# Side-chain edits in a minibinder against a PTS glucose-subfamily IIA component

The target was PTS system, glucose subfamily, IIA component.

Target sequence: MGLFDRMKRGKKGVDERGEALVVKAPASGTVVRMEDLPDPVFAGGMMGRAVGIRPECGEVFAPVDGTILAAMPHAFGLACEDGVEVIVHVGVDTVEMKGDGFDVKVKKGQTVKAGSALVAFDRDKVAKAGYDDTVIMAVSNSGDLEEQGRRVKVAEAENVEVGDTLITVAR

Starting binder sequence: RKLNKKQLDKLLKLGNFKPEAWEAFGFSTDELYREALAAKSEEEVKEVMRKYRKKFVEAVLRR

Structure prediction before any mutation:
């Protein structure tokens, strides 16, 4: 079931190729539903359709092809060619660490491919500082997209690996 | 064409605008409404909404 489902997700992405934008998991780990996110702003949908990952390791990758609109040690904004905007936020309140333990791999204005490294961070430092290290991903303009008739859908997986389909945006 | 307040409220809800949370981050909802109601078309309203959404996103990312 798990391996077969994982292969199914990877291979079945072909069925949606060209009909939906695939927003890939930026980290490997346990999926956290939007309503269960440890940040009430994201959980309440104020940053658009969101999903979290409790990461297995401190490597975080670009979920889409696009341009970096914002790059901070703990947070990244990306613009896709299809007009989709994606946020990747590493941890909760981790701005307070002022970059300690975060090795940023990109900068504002840079073009990236899905799977390019965004940041490597030290999960032990995050835990020692007392912060939650959940990686939160959101389609920040999902309201605009849905007004245009473009459905934003989060996969039903309980676990993901980097590169797995996690959000799809209809054309 | 200019939007009336009812049409604007509908568009803001689709954009996940939540006035109480916006004001908690220091944004004036009155300013957003004033700019949006002064806009001359739906397209201009959407630009105002994108401007404020960008500002809100930036404020949240600094947390």

All structures and binding outcomes described here were predicted by computation, and none was measured in an assay.

## The loop after helix 1 and the end of helix 4

Editing binder Lys18 to Leu gave a mutant that ranked worse than the starting design, which served as the reference. From its loop, Lys18 had hydrogen-bonded to the backbone of target Gly44 and rested against target Met46. Leucine cannot form a side-chain hydrogen bond, so lost polarity may have mattered, although the mutant could not be placed reliably on the target.

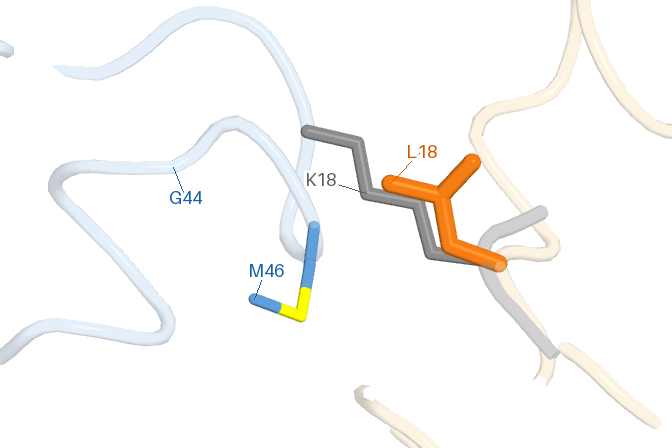
Binder Lys18 to Leu, with the old side chain in gray, the new one in orange, and target Gly44 and Met46 in blue. Only one of the repeated predictions is pictured each time, with dashes for its possible hydrogen bonds; the discussion ignores those that don't recur across predictions.

Predicted binding was reduced by binder Leu61 to Ala. Near the end of helix 4, the leucine had contacted target Met72, Ala75 and Ile87, with a backbone hydrogen bond to target His74. No dependable complex emerged with alanine, whose methyl group was probably too small to cover this nonpolar patch.

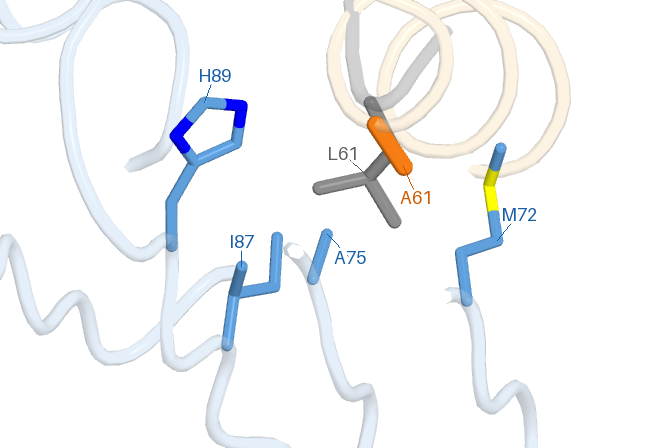
Leu61 to Ala, with target Met72, Ala75, Ile87 and His89.

The binder Lys18 to Asn mutant ranked better and became the reference. Asparagine kept the contact with target Met46 but gave up the hydrogen bond to target Gly44, which was evidently dispensable. Nearby, binder Asn16 left target Gly45 to lie against target Met46 and hydrogen-bond to the backbone of target Ser140. A shorter polar residue may have let the loop settle more favorably.

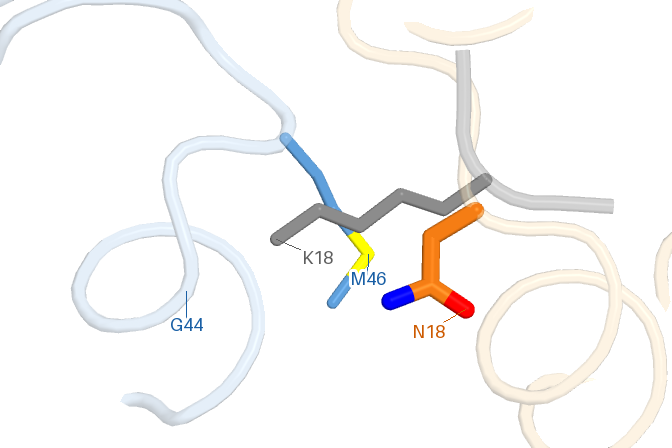
Lys18 to Asn, beside target Gly44 and Met46.

Binder Asn16 to Glu ranked lower than this new reference, and its bound position was uncertain. The asparagine had touched target Met46 and bonded to the Ser140 backbone. Unlike an amide, a carboxylate cannot donate a hydrogen bond, and its charge plausibly fitted poorly beside backbone carbonyls.

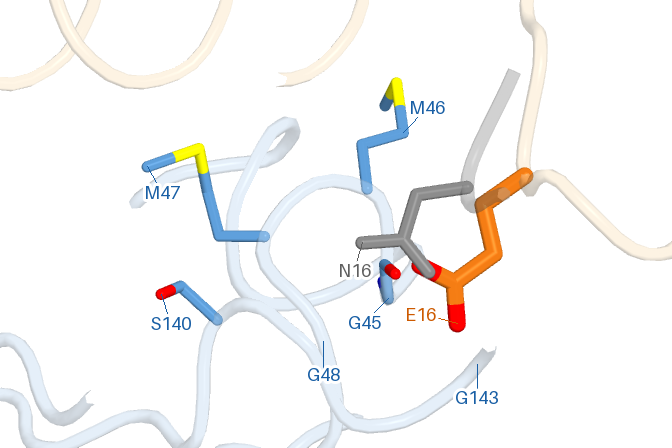
Asn16 to Glu, with target Gly45 through Gly48, Ser140 and Gly143.

With binder Asn16 to Val, the design was predicted to bind far worse. Its contacts could not be assigned with confidence. Valine has no polar group to offer the backbone of target Ser140, and its branching close to the main chain may also have distorted the loop.

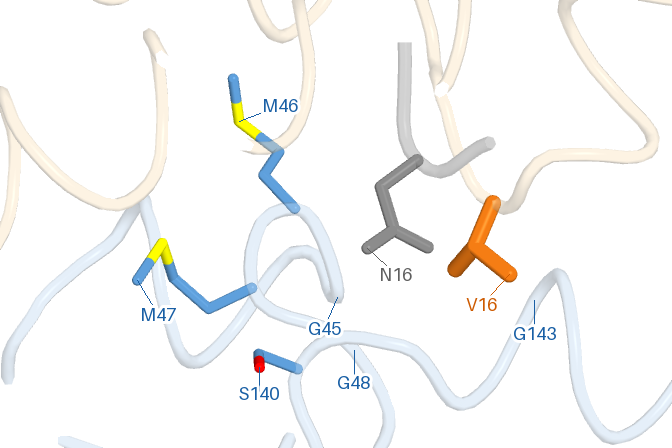
Asn16 to Val, near target Met46, Met47 and Ser140.

Changing binder Leu61 to Tyr lowered the ranking sharply. In the reference, leucine nestled among target Met47, Met72 and Ile87, whereas the mutant had no well-defined placement. A bulky ring with a hydroxyl may have been hard to accommodate there. Together with the alanine result, this suggested a site suited to a medium-sized aliphatic side chain.

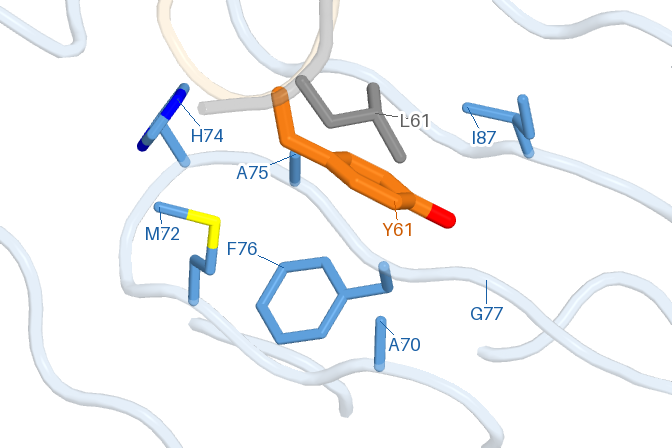
Leu61 to Tyr, among target Met72, His74, Ala75 and Ile87.

## The middle of helix 4

The binder Arg50 to Lys mutant ranked worse. Arg50 had lain against target Asp144 and formed a salt bridge with it. Lysine preserved the charge but yielded no trustworthy model of the complex, suggesting that the reach or the broad hydrogen-bonding edge of arginine also counted.

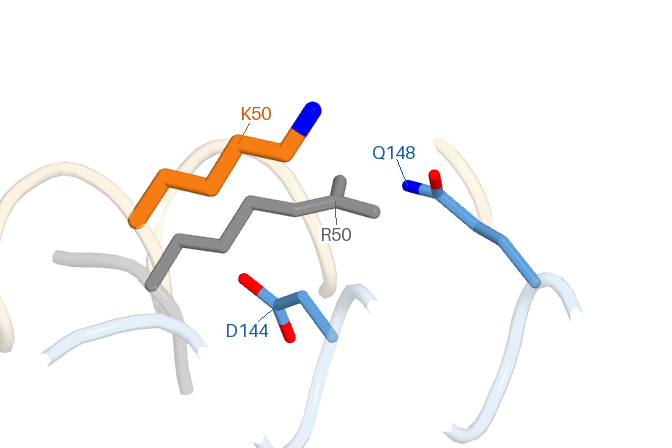
Arg50 to Lys, with target Asp144 and Gln148.

Binder Val57 to Thr left predicted binding essentially unchanged and was not carried forward. Threonine contacted target Met47 and Ile87 as valine had, probably because the two are similar in shape. Elsewhere, binder Val60 gained contact with target Phe42, while binder Leu14 parted from target Glu147 and binder Asn16 from target Met46 and Ser140. Those Asn16 contacts were therefore unlikely to be the whole reason for the sensitivity of position 16.

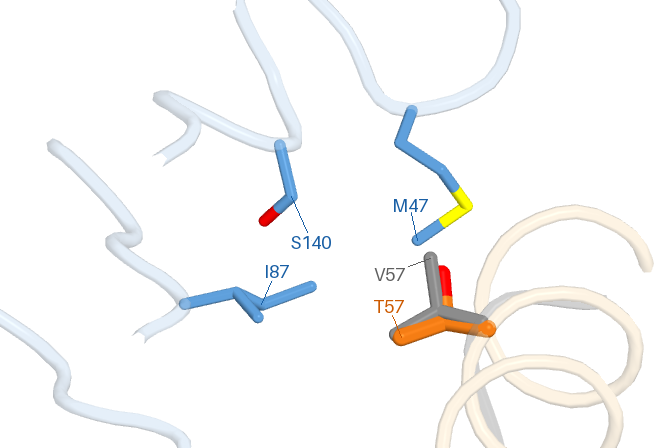
Val57 to Thr, alongside target Met47, Ile87 and Ser140.

The edit of binder Arg53 to Tyr reduced predicted binding. Arginine had formed a salt bridge with target Glu85 and leaned on target Asn141. Where the tyrosine would sit remained unresolved, but a neutral ring could not replace the ion pair, a likely reason for the decline.

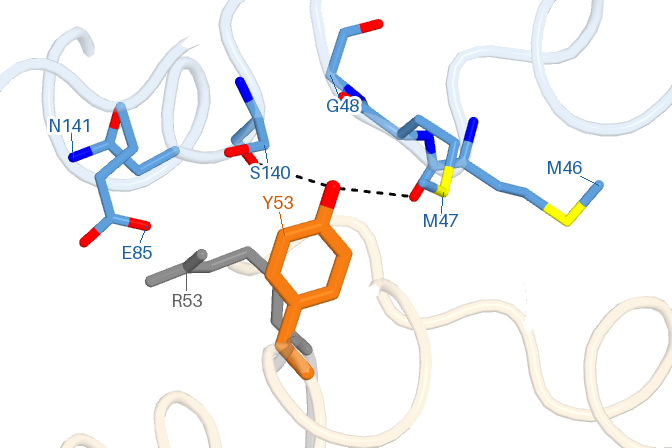
Arg53 to Tyr, with target Met46, Glu85, Ser140 and Asn141.

Binder Tyr52 to Asn ranked higher, and the edit joined Asn18 in the reference. Neither the old nor the new residue made persistent contact with the target, so the contacts did not explain the gain.

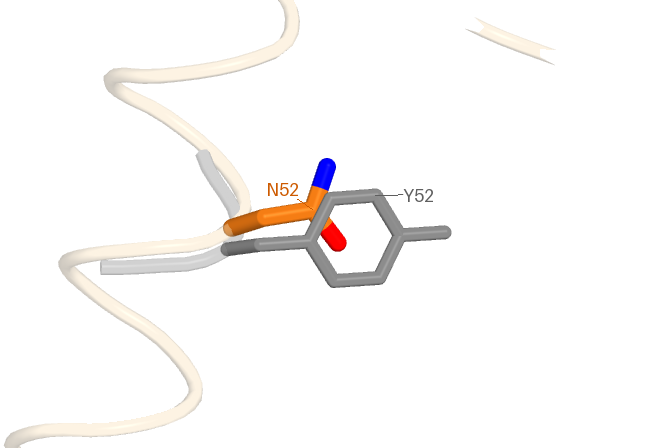
Tyr52 to Asn, with no target residue close enough to be drawn.

## The loop beside target Met46

Reverting binder Asn18 to Lys gave a far lower ranking than the updated reference. Asn18 had rested on target Met46, and with lysine restored no reliable binding arrangement was found. The preference for the shorter, neutral side chain thus held with Asn52 present.

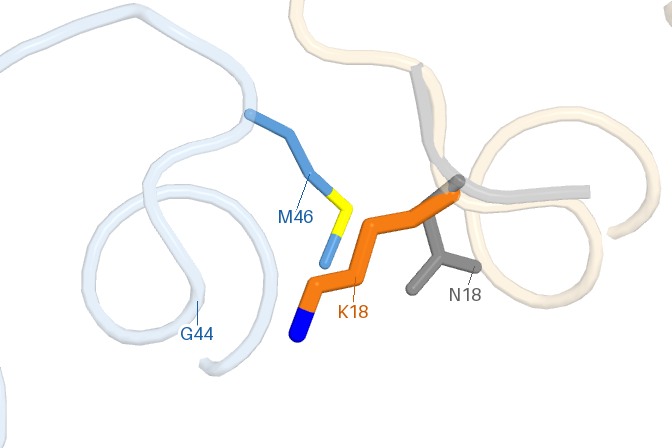
Asn18 to Lys, next to target Gly44 and Met46.

The binder Asn18 to Leu mutant was predicted to bind far worse, with no clear position on the target. Although leucine resembles asparagine in size and could in principle suit target Met46, it had now ranked below both asparagine and lysine. The loop appeared to favor polarity here over additional hydrophobic surface.

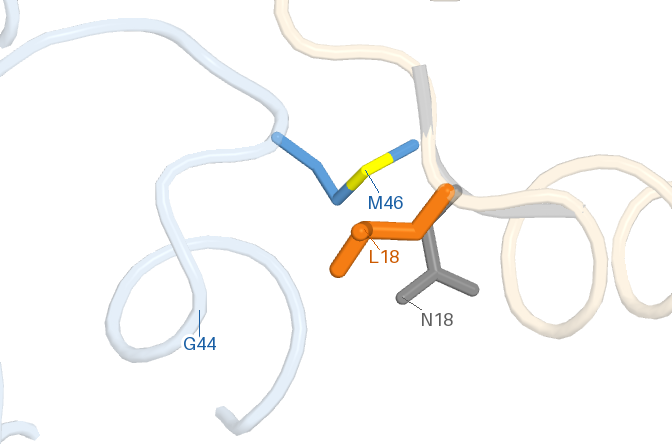
Asn18 to Leu, with target Gly44 and Met46.

Binder Asn16 to Val, repeated on the reference containing Asn52, greatly reduced predicted binding. The asparagine's contacts with target Met46 and the Ser140 backbone again gave way to an uncertain complex. This supported the inference that a small amide suited both the loop's shape and its polar surroundings.

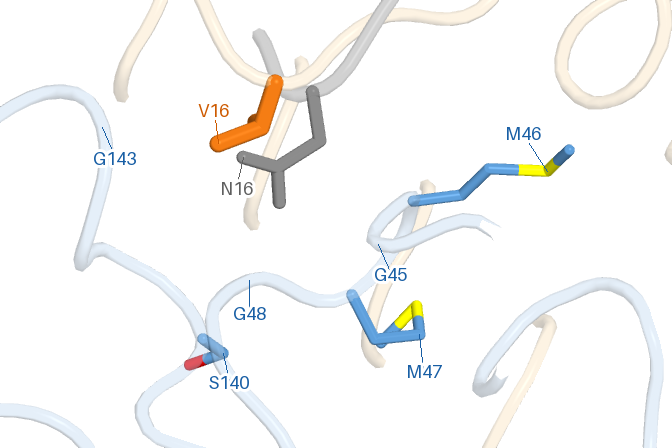
Asn16 to Val, with target Gly45 through Gly48, Ser140 and Gly143.

## Helices 1, 2 and 4

Editing binder Lys54 to His produced a mutant that ranked far worse. The lysine, in helix 4, had only grazed target Glu85, and the mutant could not be positioned with confidence. Weaker charge attraction or a less stable helix may have contributed, but so slight a contact did not explain so large a drop.

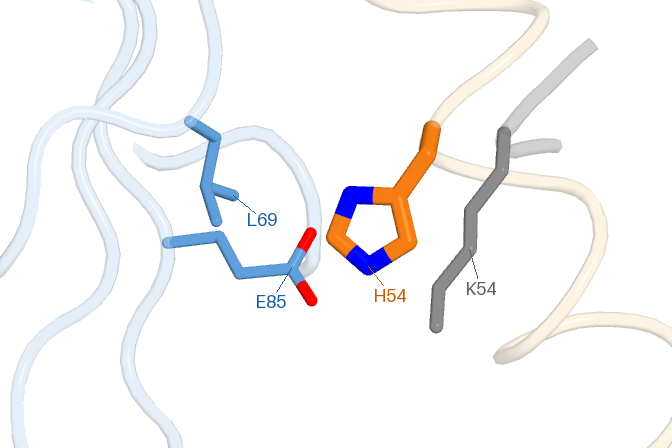
Lys54 to His, near target Leu69 and Glu85.

Binder Gly15 to Ala greatly improved predicted binding, and this mutant became the reference. Neither residue engaged the target steadily from this position at the end of helix 1. Binder Lys13, however, gained contact with target Glu147, while binder Phe56 lost contact with target Val41. Alanine favors helices more than glycine does, so it may have acted indirectly by steadying helix 1 against the target.

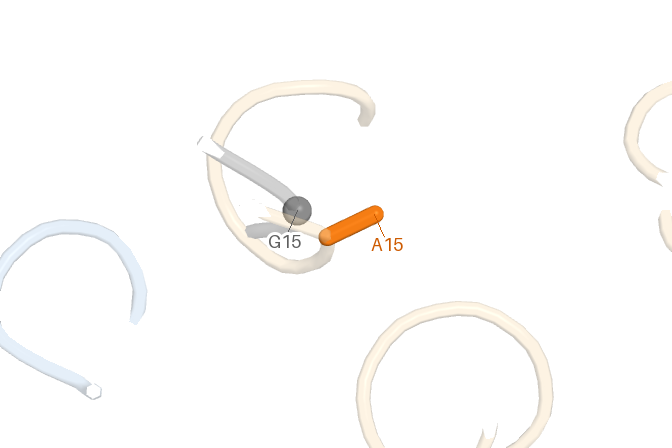
Gly15 to Ala, with no target residue near enough to be shown.

The binder Arg53 to Met mutant ranked far lower. Methionine lay against target Met46, abandoning the salt bridge to target Glu85 and the contact with target Asn141, and the binder shifted. Binder Phe17 and Trp22 met target Met46, and binder Lys46 met target Glu147, but binder Lys13 and Leu14 lost their contacts along the target helix bearing Asp144 and Glu147. As with tyrosine, removal of the charge was a plausible cause, and the shift suggested that the salt bridge helped orient the binder.

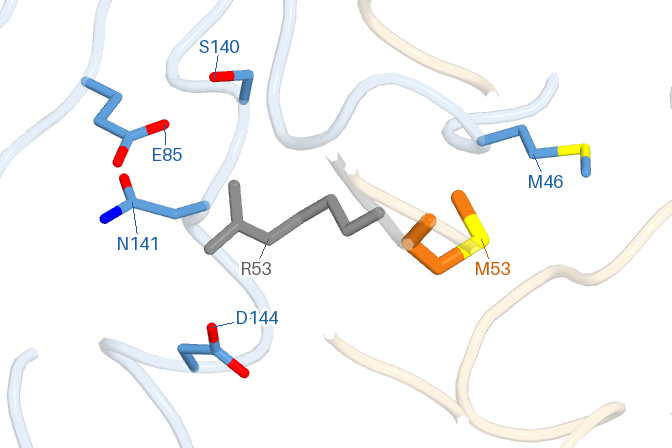
Arg53 to Met, among target Met46, Glu85, Asn141 and Asp144.

After the edit of binder Ala21 to Leu, the design was predicted to bind far worse. The larger residue in helix 2 kept the contact with target Met46 and reached target Val41, while binder Phe56 gained contacts with target Val41 and Met47. However, binder Lys13 lost target Glu147, and binder Leu14 lost target Asp144 and Glu147. The added bulk may have tipped helix 1 away, outweighing the extra local packing.

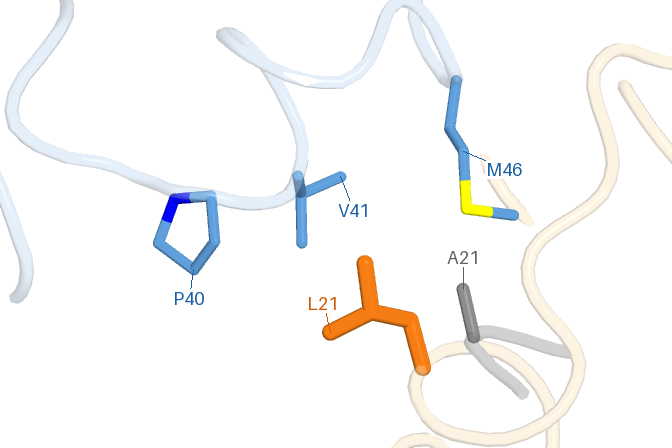
Ala21 to Leu, beside target Pro40, Val41 and Met46.

## The interface as a whole

The best design combined Gly15 to Ala, Lys18 to Asn and Tyr52 to Asn. It ranked far better than the starting design, and its interface was predicted with confidence.

Final binder sequence: RKLNKKQLDKLLKLANFNPEAWEAFGFSTDELYREALAAKSEEEVKEVMRKNRKKFVEAVLRR

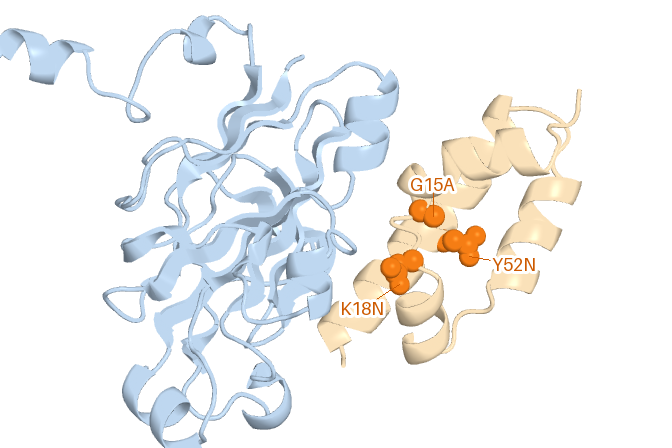
The final complex, with the target in pale blue, the binder in pale orange, and the side chains that differ from the start as orange spheres.

The predictions favored a binder that covered the target's nonpolar surface with closely fitting side chains. Binder Val57, Val60 and Leu61 together covered target Val41, Met47, Met72, Ala75 and Ile87, while binder Phe25 met target Val41, and binder Ala21 and Phe56 met target Met46. Leucine was preferred at position 61 over alanine or tyrosine, position 57 tolerated threonine, and position 21 fared better small.

Around that surface, binder Arg50, Arg53 and Arg63 paired with target Asp144, Glu85 and Asp39, respectively. Arginine was preferred at positions 50 and 53, and lysine at 54, while Arg63 was not tested. In the binder loop beside target Met46, the predictions favored short, neutral amides at positions 16 and 18. They also favored binder Ala15 and Asn52, neither of which touched the target steadily. They disfavored hydrophobic or charged replacements for the loop asparagines, neutral residues opposite target Glu85, and extra packing that came at the expense of binder Lys13 and Leu14 resting on the target helix around Glu147.